Researcher: The target is a GAF domain-containing protein from Burkholderia: MRAGRFTDTHTAAYVAAHPHRDEVEILRAMVERTIVACAVASFLGAGHVVRLHDGQRWATPLTSRLDVIMAPLMATGEETLYVRSRDGEGCVGAIRFIYGDRGWNVLGEYDDELTPLLAGALALAASLRQLMSAYFS

The starting binder is a nanobody: EVQLVESGGGLVQPGGSLRLSCAASGFRVHFYTLSWVRQAPGKGLEWIGRIDPQGSAYYNPSLKSLVTISRDNSKNTLYLQMNSLRAEDTATYYCARHSPDHSELKYWGQGTTVTVSS

Computed backbone of the complex, before any changes:
């Protein structure tokens, strides 16, 4: 419930902050943000906490809140999300986000331990690939 | 499962060169800071250097001119090039993975032994 509302809110803020983008670029960014939000929500729903690195510095503190991740998201073309166990058992794994390509391929390389938690986001990406192909055909 | 496996050790003559490999599985080498550490017989651990996710390498100042750390992301492998080897470089060499937010070395390989002798 919370993930869906935060995704919509931050997507609107993203669009407002990028007035120079054409309709295709905006759609691609919306697809990318939707898939990322799904993945992050899955990690949080499993009881984990997350932290985003933008390639130069930490973009967020360690957080259990989706909106904290989504607010600075896509500041660079290469971001890595680190997933950590809340109970202090250490790093669960990491995933690379890749922006500005074909939106449904935003989930890049990731550590094997994250695979069960990414099933939903990968399925969503596959559905959006089919939708995007039909839309532009 | 996170695993690190070192290889390439062996007997080498003084003045020689050797390249060690560290094959990683269970994680992507470019997501984490990775270090090389060595332990000579009867001595404590000596940090050799590290490579960060961005590919920047940092070295123990006393070894900087003798070693180079590199990484091949497509092979998920870390390397240590050592040159101008001396008897005091005889040691077991380990690769280790740092935690993302801390310099703690939690995951270690079993090590590979380098012996520098005539």
């Amino acid at each position: 419930m919370r993930a869906g509302r935060f995704t919509d809110t931050h997507t609107a803020a993203y669009v407002a902050a990028h007035p120079h983008r054409d309709e295709v670029e905006i759609l691609r960014a919306m697809v990318e943000r939707t898939i990322v939000a799904c993945a992050v929500a899955s990690f949080l729903g499993a009881g984990h906490v997350v932290r985003l690195h933008d390639g130069q510095r930490w973009a967020t503190p360690l957080t259990s809140r989706l909106d904290v991740i989504m607010a600075p998201l896509m500041a660079t073309g290469e971001e890595t999300l680190y997933v950590r166990s809340r109970d202090g058992e250490g790093c669960v794994g990491a995933i690379r986000f890749i922006y500005g390509d074909r939106g449904w391929n935003v989930l890049g390389e990731y550590d094997d331990e994250l695979t069960p938690l990414l099933a939903g986001a990968l399925a969503l990406a596959a559905s959006l690939r089919q939708l995007m192909s039909a839309y532009f055909s | 499962e996170v695993q690190l496996v070192e290889s390439g050790g062996g007997l080498v003559q003084p003045g020689g060169s050797l390249r060690l490999s560290c094959a990683a599985s269970g994680f992507r080498v470019h997501f984490y800071t990775l270090s090389w550490v060595r332990q000579a017989p009867g001595k404590g651990l000596e940090w050799i250097g590290r490579i960060d996710p961005q590919g920047s390498a940092y070295y123990n100042p006393s070894l900087k001119s003798l070693v180079t750390i590199s990484r091949d992301n497509s092979k998920n492998t870390l390397y240590l090039q050592m040159n101008s080897l001396r008897a005091e470089d005889t040691a077991t060499y380990y690769c280790a993975r740092h935690s993302p937010d801390h310099s703690e070395l939690k995951y270690w390989g079993q090590g590979t032994t380098v012996t520098v002798s005539s």

Where do they meet?

Modeller: All structures and outcomes here are computed rather than measured. Numbering runs sequentially along each chain, with no antibody scheme.

The site spans several target strands and nearby loops. In the binder's CDR1, Phe31 lies against target Thr80, Ala94, Ile95, Arg96 and Glu109 through Asp111, with a backbone hydrogen bond to Tyr82. Binder Arg28 and His30 engage target Glu109, and binder Tyr32 hydrogen-bonds to target Asp111. In CDR2, Gln54 bonds to the backbone of target Gly55. In CDR3, Pro100 rests on target Tyr82 and Cys91, while Asp101 forms a salt bridge with target Arg84.

Researcher: Call the best design at each point the parent sequence. Were the binder to carry S99D and D101E, how would it fare?

Modeller: Likely far better than the start. Binder Ser99 has no stable contact, whereas Asp99 takes over the salt bridge to target Arg84. Glu101, one carbon longer than aspartate, pairs with target Arg51 and lies against Leu62 and Arg84. Giving each arginine an acidic partner plausibly explains the gain, though neither edit can be credited alone. Both enter the parent sequence.

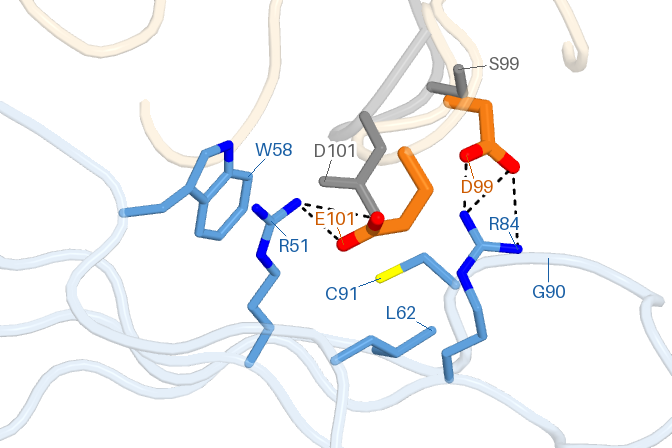
S99D and D101E near target Arg51, Leu62 and Arg84, with old side chains gray, new ones orange and target residues blue. Here and below, any dashes link polar atoms that lie close in one sampled model; the description keeps to bonds found in a majority of the models.

Researcher: Tell me whether F31E with R97N leaves binding better or worse.

Modeller: Far worse, by prediction. The design has no reliable placement, so its new contacts are unknown. Binder Arg97 only grazes target Cys91, while Phe31 packs extensively. Replacing that ring with an acid near target Glu109 and Asp111 is the likelier culprit, but this pair cannot establish it.

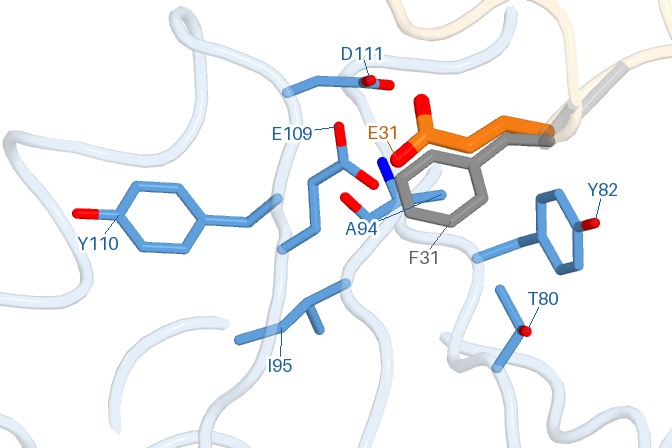
F31E laid onto the parent sequence's pose, near target Tyr82, Ala94, Glu109 and Asp111.

Researcher: Judge the design with F27N and D99Y: does binding drop?

Modeller: Yes, predicted binding drops sharply. Binder position 27 just brushes target Asp111 either way. Tyr99 bonds to the backbone of target Glu89 and touches Cys91, but gives up the Arg84 salt bridge, and binder Pro100 and Glu101 lose some packing. The new contacts seem a poor exchange for the charge pair.

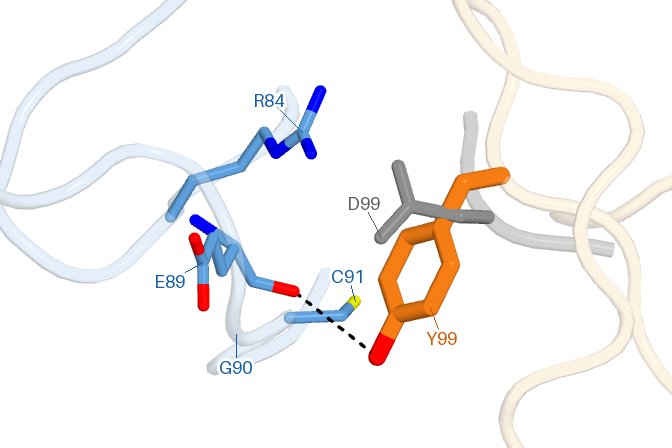
D99Y beside target Arg84, Glu89 and Cys91.

Researcher: Do R28F and P53I make this a weaker binder?

Modeller: Stronger, in fact, as modelled. Binder Phe28 loses arginine's salt bridge to target Glu109, but lies against both Glu109 and Tyr110 and keeps the backbone bond to Asp111. Binder Pro53 hardly reaches target Tyr82, whereas Ile53 settles against the target's His53.

Binder Gly26 also gains a backbone bond with target Asp112, and binder Phe27 meets target Asp111, although binder Glu1, Phe31 and Tyr32 lose some contact. Added nonpolar packing and a better-seated CDR1 may outweigh those losses. Both edits are carried forward.

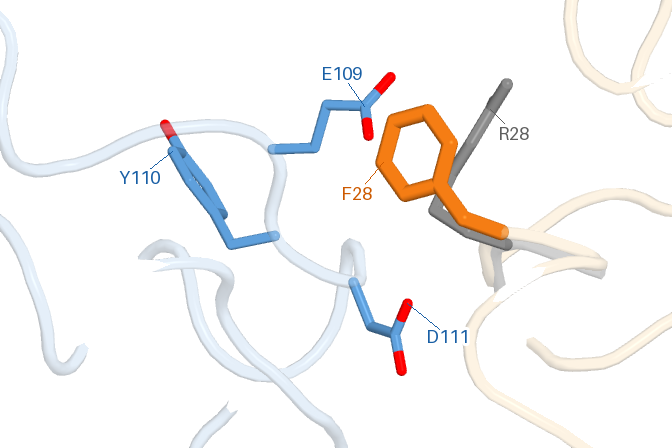
R28F beside target Glu109, Tyr110 and Asp111.

Researcher: Evaluate Y32L with E101D: better, worse or equivalent?

Modeller: A much worse binder is predicted, with no dependable pose. In the parent sequence, Tyr32 touches target Cys91 and hydrogen-bonds to Asp111, while binder Glu101 pairs with target Arg51. Leucine lacks tyrosine's ring and hydroxyl, and aspartate shortens the acid's reach. Either could contribute.

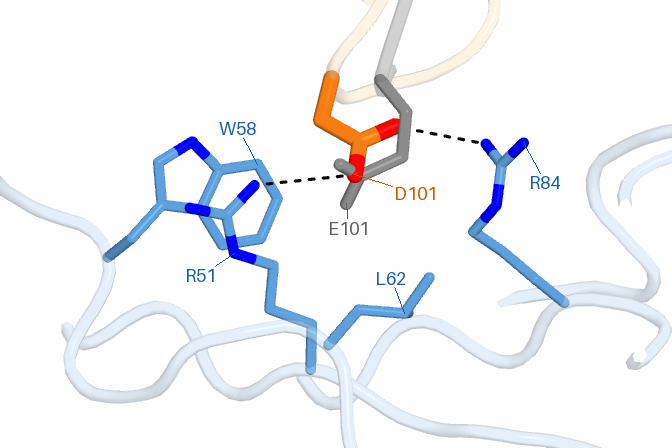
E101D among target Arg51, Trp58, Leu62 and Arg84.

Researcher: How would a binder carrying L34M fare?

Modeller: Likely on par with the parent sequence. Neither leucine nor methionine at this binder position makes lasting contact with the target, so the conservative swap appears to matter little. Leu34 stays.

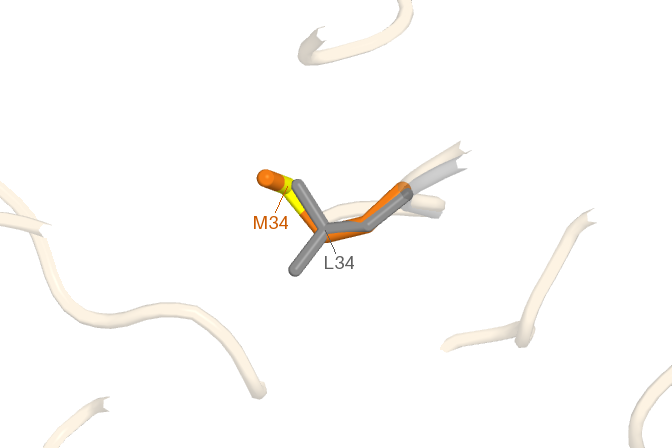
L34M, with no target residue close enough to be drawn.

Researcher: Does H102T leave binding better or worse?

Modeller: Better, in the predictions. Binder His102 skims target Arg84 and Gly88, and Thr102 only skims Arg84, so direct contacts don't explain it. Elsewhere, binder Tyr32 regains packing on target Tyr82, as does binder Glu101 on target Leu62. Perhaps the smaller residue lets the loops settle. H102T joins the parent sequence.

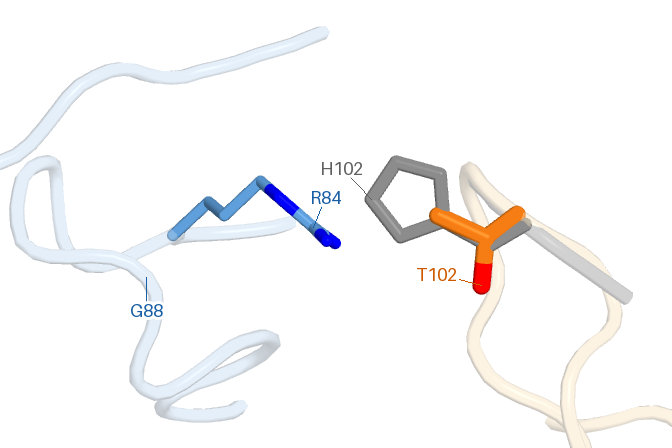
H102T near target Arg84 and Gly88.

Researcher: Judge G26N with F31K: does binding drop?

Modeller: Yes, it is expected to fall steeply. Binder Asn26 loses glycine's backbone bond with target Asp112, and binder Phe27 stops packing against target Asp111. Lys31 forms a salt bridge with that aspartate and keeps the backbone bond to target Tyr82, but of the ring's packing only that on Ala94 remains. A complementary charge apparently cannot cover the combined losses.

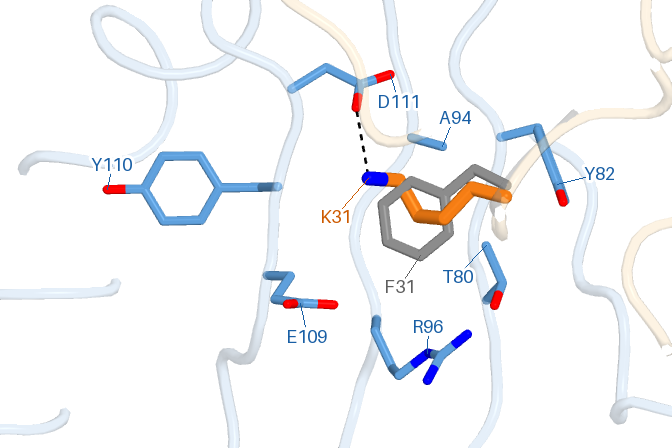
F31K among target Tyr82, Ala94, Arg96 and Asp111.

Researcher: Would F31L alone make it a weaker binder?

Modeller: Yes, weaker by prediction. Leu31 retains target Ala94, Arg96 and the backbone bond to Tyr82, but loses Thr80, Ile95, Glu109 and Asp111. Binder Tyr32 picks up contact with target Ala94. Hydrophobicity alone seems insufficient, since leucine covers less of this surface than the flat ring does.

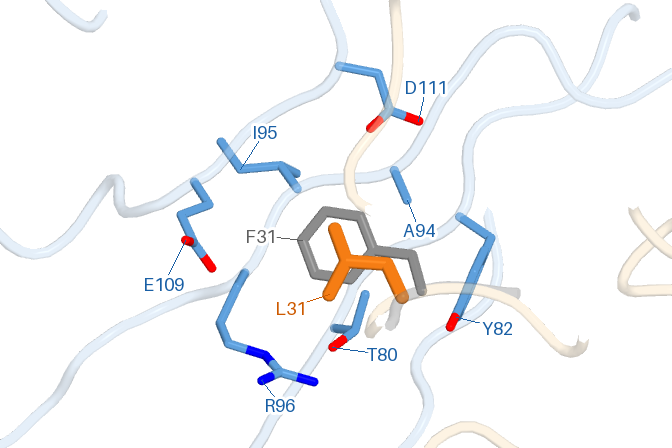
F31L among target Thr80, Tyr82, Ala94 and Arg96.

Researcher: Evaluate D99Q with E101D: better, worse or equivalent?

Modeller: Far worse, as computed. Neutral Gln99 trades the salt bridge with target Arg84 for contact with Gly90, which binder Lys106 also meets. Asp101 bridges both target Arg51 and Arg84 and touches Trp58, but loses glutamate's packing on the arginines and Leu62. One short acid shared between the arginines looks inferior to a partner for each.

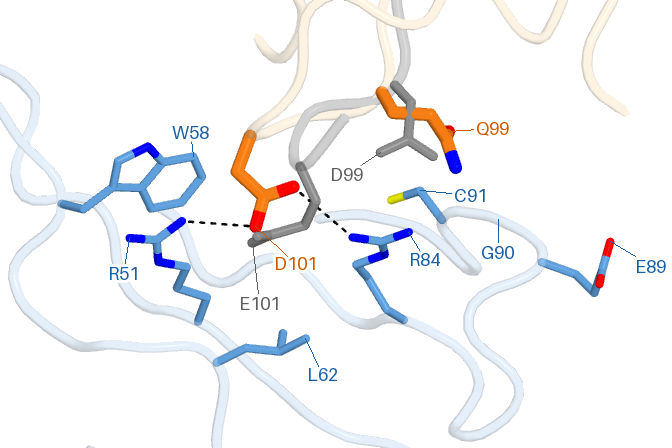
D99Q and E101D near target Arg51, Trp58, Arg84 and Gly90.

Researcher: Were the binder to carry F31E by itself, how would it fare?

Modeller: Likely far worse than the parent sequence. Again no trustworthy pose emerges, and this time the edit is isolated. Glutamate probably both forfeits the ring's packing and brings negative charge too near target Glu109 and Asp111.

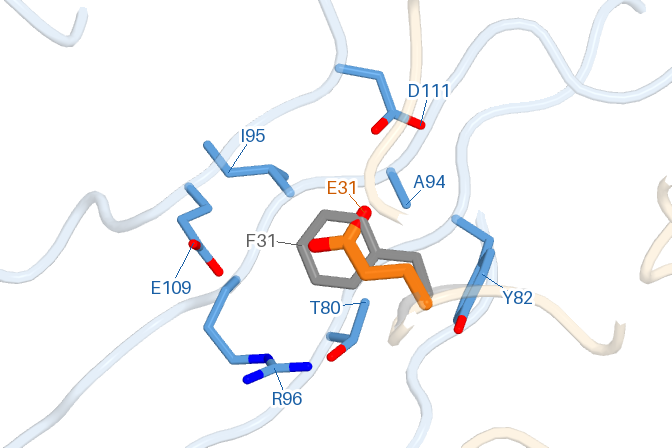
F31E laid onto the parent sequence's pose, among target Tyr82, Arg96, Glu109 and Asp111.

Researcher: Tell me whether F28M leaves binding better or worse.

Modeller: Worse, as modelled. Met28 keeps the backbone bond to target Asp111 but not the ring's packing on Glu109 and Tyr110. Binder Gly26 and Phe27 also lose their contacts with target Asp112 and Asp111, respectively. The rigid ring may seat this stretch better than flexible methionine or the original arginine.

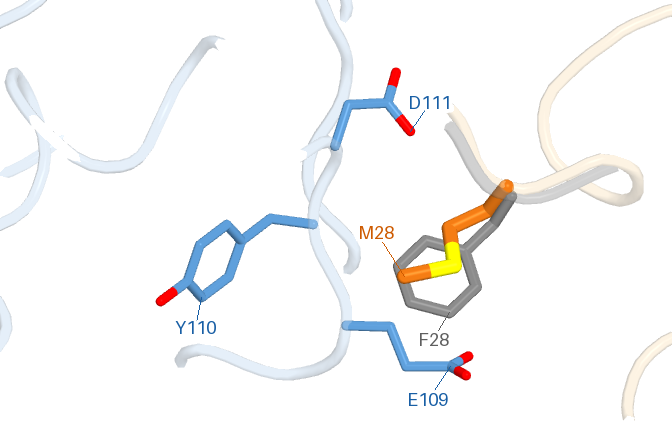
F28M beside target Glu109, Tyr110 and Asp111.

Researcher: With D99R, does binding drop?

Modeller: Yes, the predicted drop is large. Binder Asp99 pairs with target Arg84, whereas Arg99 has the same charge as that residue and merely grazes target Gly88 and Glu89. Binder Glu101 picks up a salt bridge to target Arg84 but loses its packing there and on Leu62. Together with the tyrosine and glutamine designs, this suggests position 99 needs its negative charge.

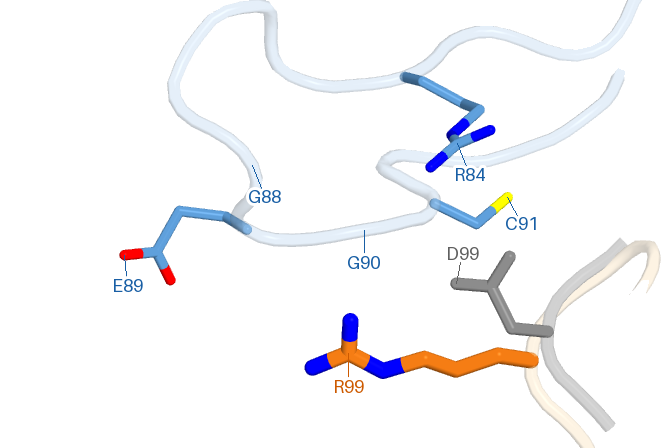
D99R near target Arg84, Gly88 and Glu89.

Researcher: Do G26K and Y107L weaken the binder?

Modeller: No, predicted binding is about equivalent. Lys26 preserves glycine's backbone bond with target Asp112 and adds packing there, while binder Val2 meets target Glu113. Binder Tyr107 has only a glancing contact with target Cyc91 to lose, and Leu107 makes no lasting one. The main interface seems undisturbed, and neither edit is kept.

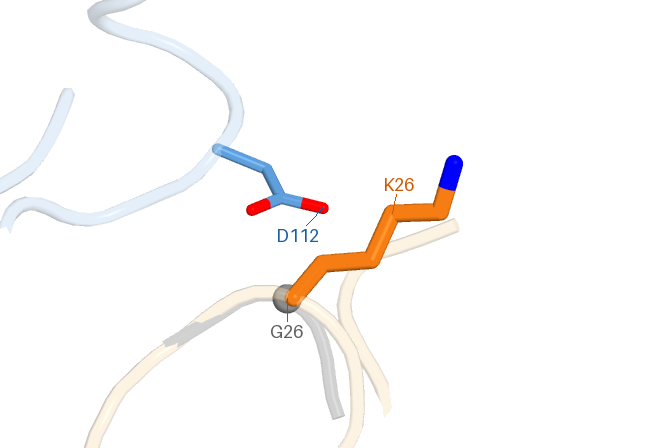
G26K beside target Asp112.

Researcher: Is F31I with E101S better, worse or equivalent?

Modeller: Much worse, by prediction. Ile31 keeps only target Ala94 and the backbone bond to Tyr82. Binder Tyr32 gains contact with target Ala94, but binder Phe28 loses its bond to target Asp111. Ser101, short and neutral, still touches target Arg84 but loses Leu62 and the Arg51 salt bridge. Both loops give up contacts, so the blame cannot be assigned to one edit.

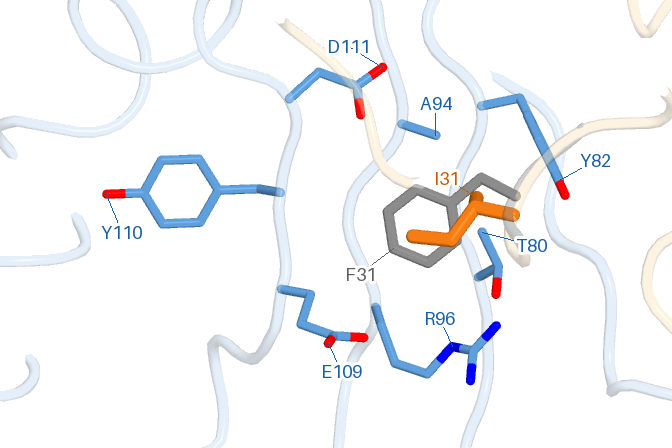
F31I among target Thr80, Tyr82, Ala94 and Arg96.

Researcher: How would F31V fare against the parent sequence?

Modeller: Likely far worse. Val31 retains just target Thr80 and the backbone bond to Tyr82. Binder Tyr32 again reaches target Ala94, but binder Phe27 and Phe28 lose contacts with target Asp111, and binder Glu101 leaves target Leu62. A small, branched side chain seems to underfill the site and loosen the wider interface.

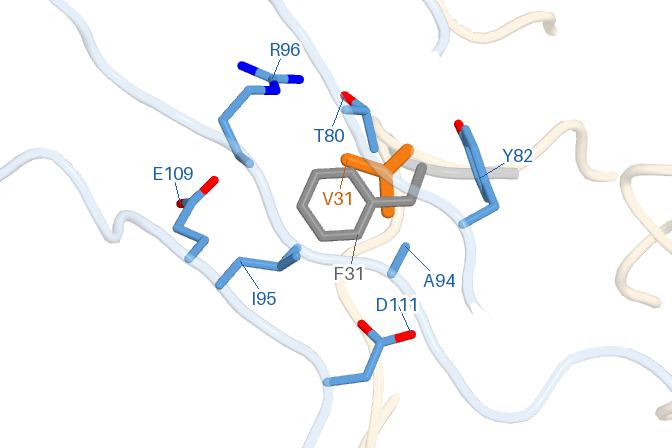
F31V among target Thr80, Tyr82, Ala94 and Asp111.

Researcher: Which design is best overall?

Modeller: The one carrying R28F, P53I, S99D, D101E and H102T. It has a confidently modelled interface and is predicted to bind far better than the start: EVQLVESGGGLVQPGGSLRLSCAASGFFVHFYTLSWVRQAPGKGLEWIGRIDIQGSAYYNPSLKSLVTISRDNSKNTLYLQMNSLRAEDTATYYCARHDPETSELKYWGQGTTVTVSS

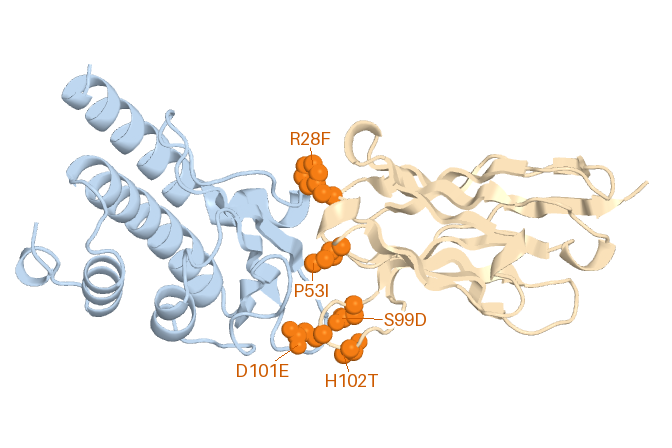
The whole final complex, with the target pale blue, the binder pale orange and side chains that differ from the start as orange spheres.

Researcher: What does this target want from a binder?

Modeller: The predictions favor aromatic packing from CDR1 and acids from CDR3. Binder Phe31 covers the surface around target Ala94 and Arg96, and binder Phe28 covers target Glu109 and Tyr110. Binder Asp99 pairs with target Arg84, while the longer Glu101 reaches target Arg51 and Leu62.

The best design also keeps binder Tyr32 against target Asp111, binder Ile53 against target His53, and a backbone bond from position 26 to target Asp112, though none of these is tested alone. Threonine is favored over histidine at binder position 102, and positions 34 and 107 appear to tolerate the swaps tried.

The predictions argue against charged or smaller aliphatic residues at binder position 31, giving up the ring at 28, and removing or reversing the charge at 99. Shortening Glu101 also looks risky, although that evidence comes only from paired edits.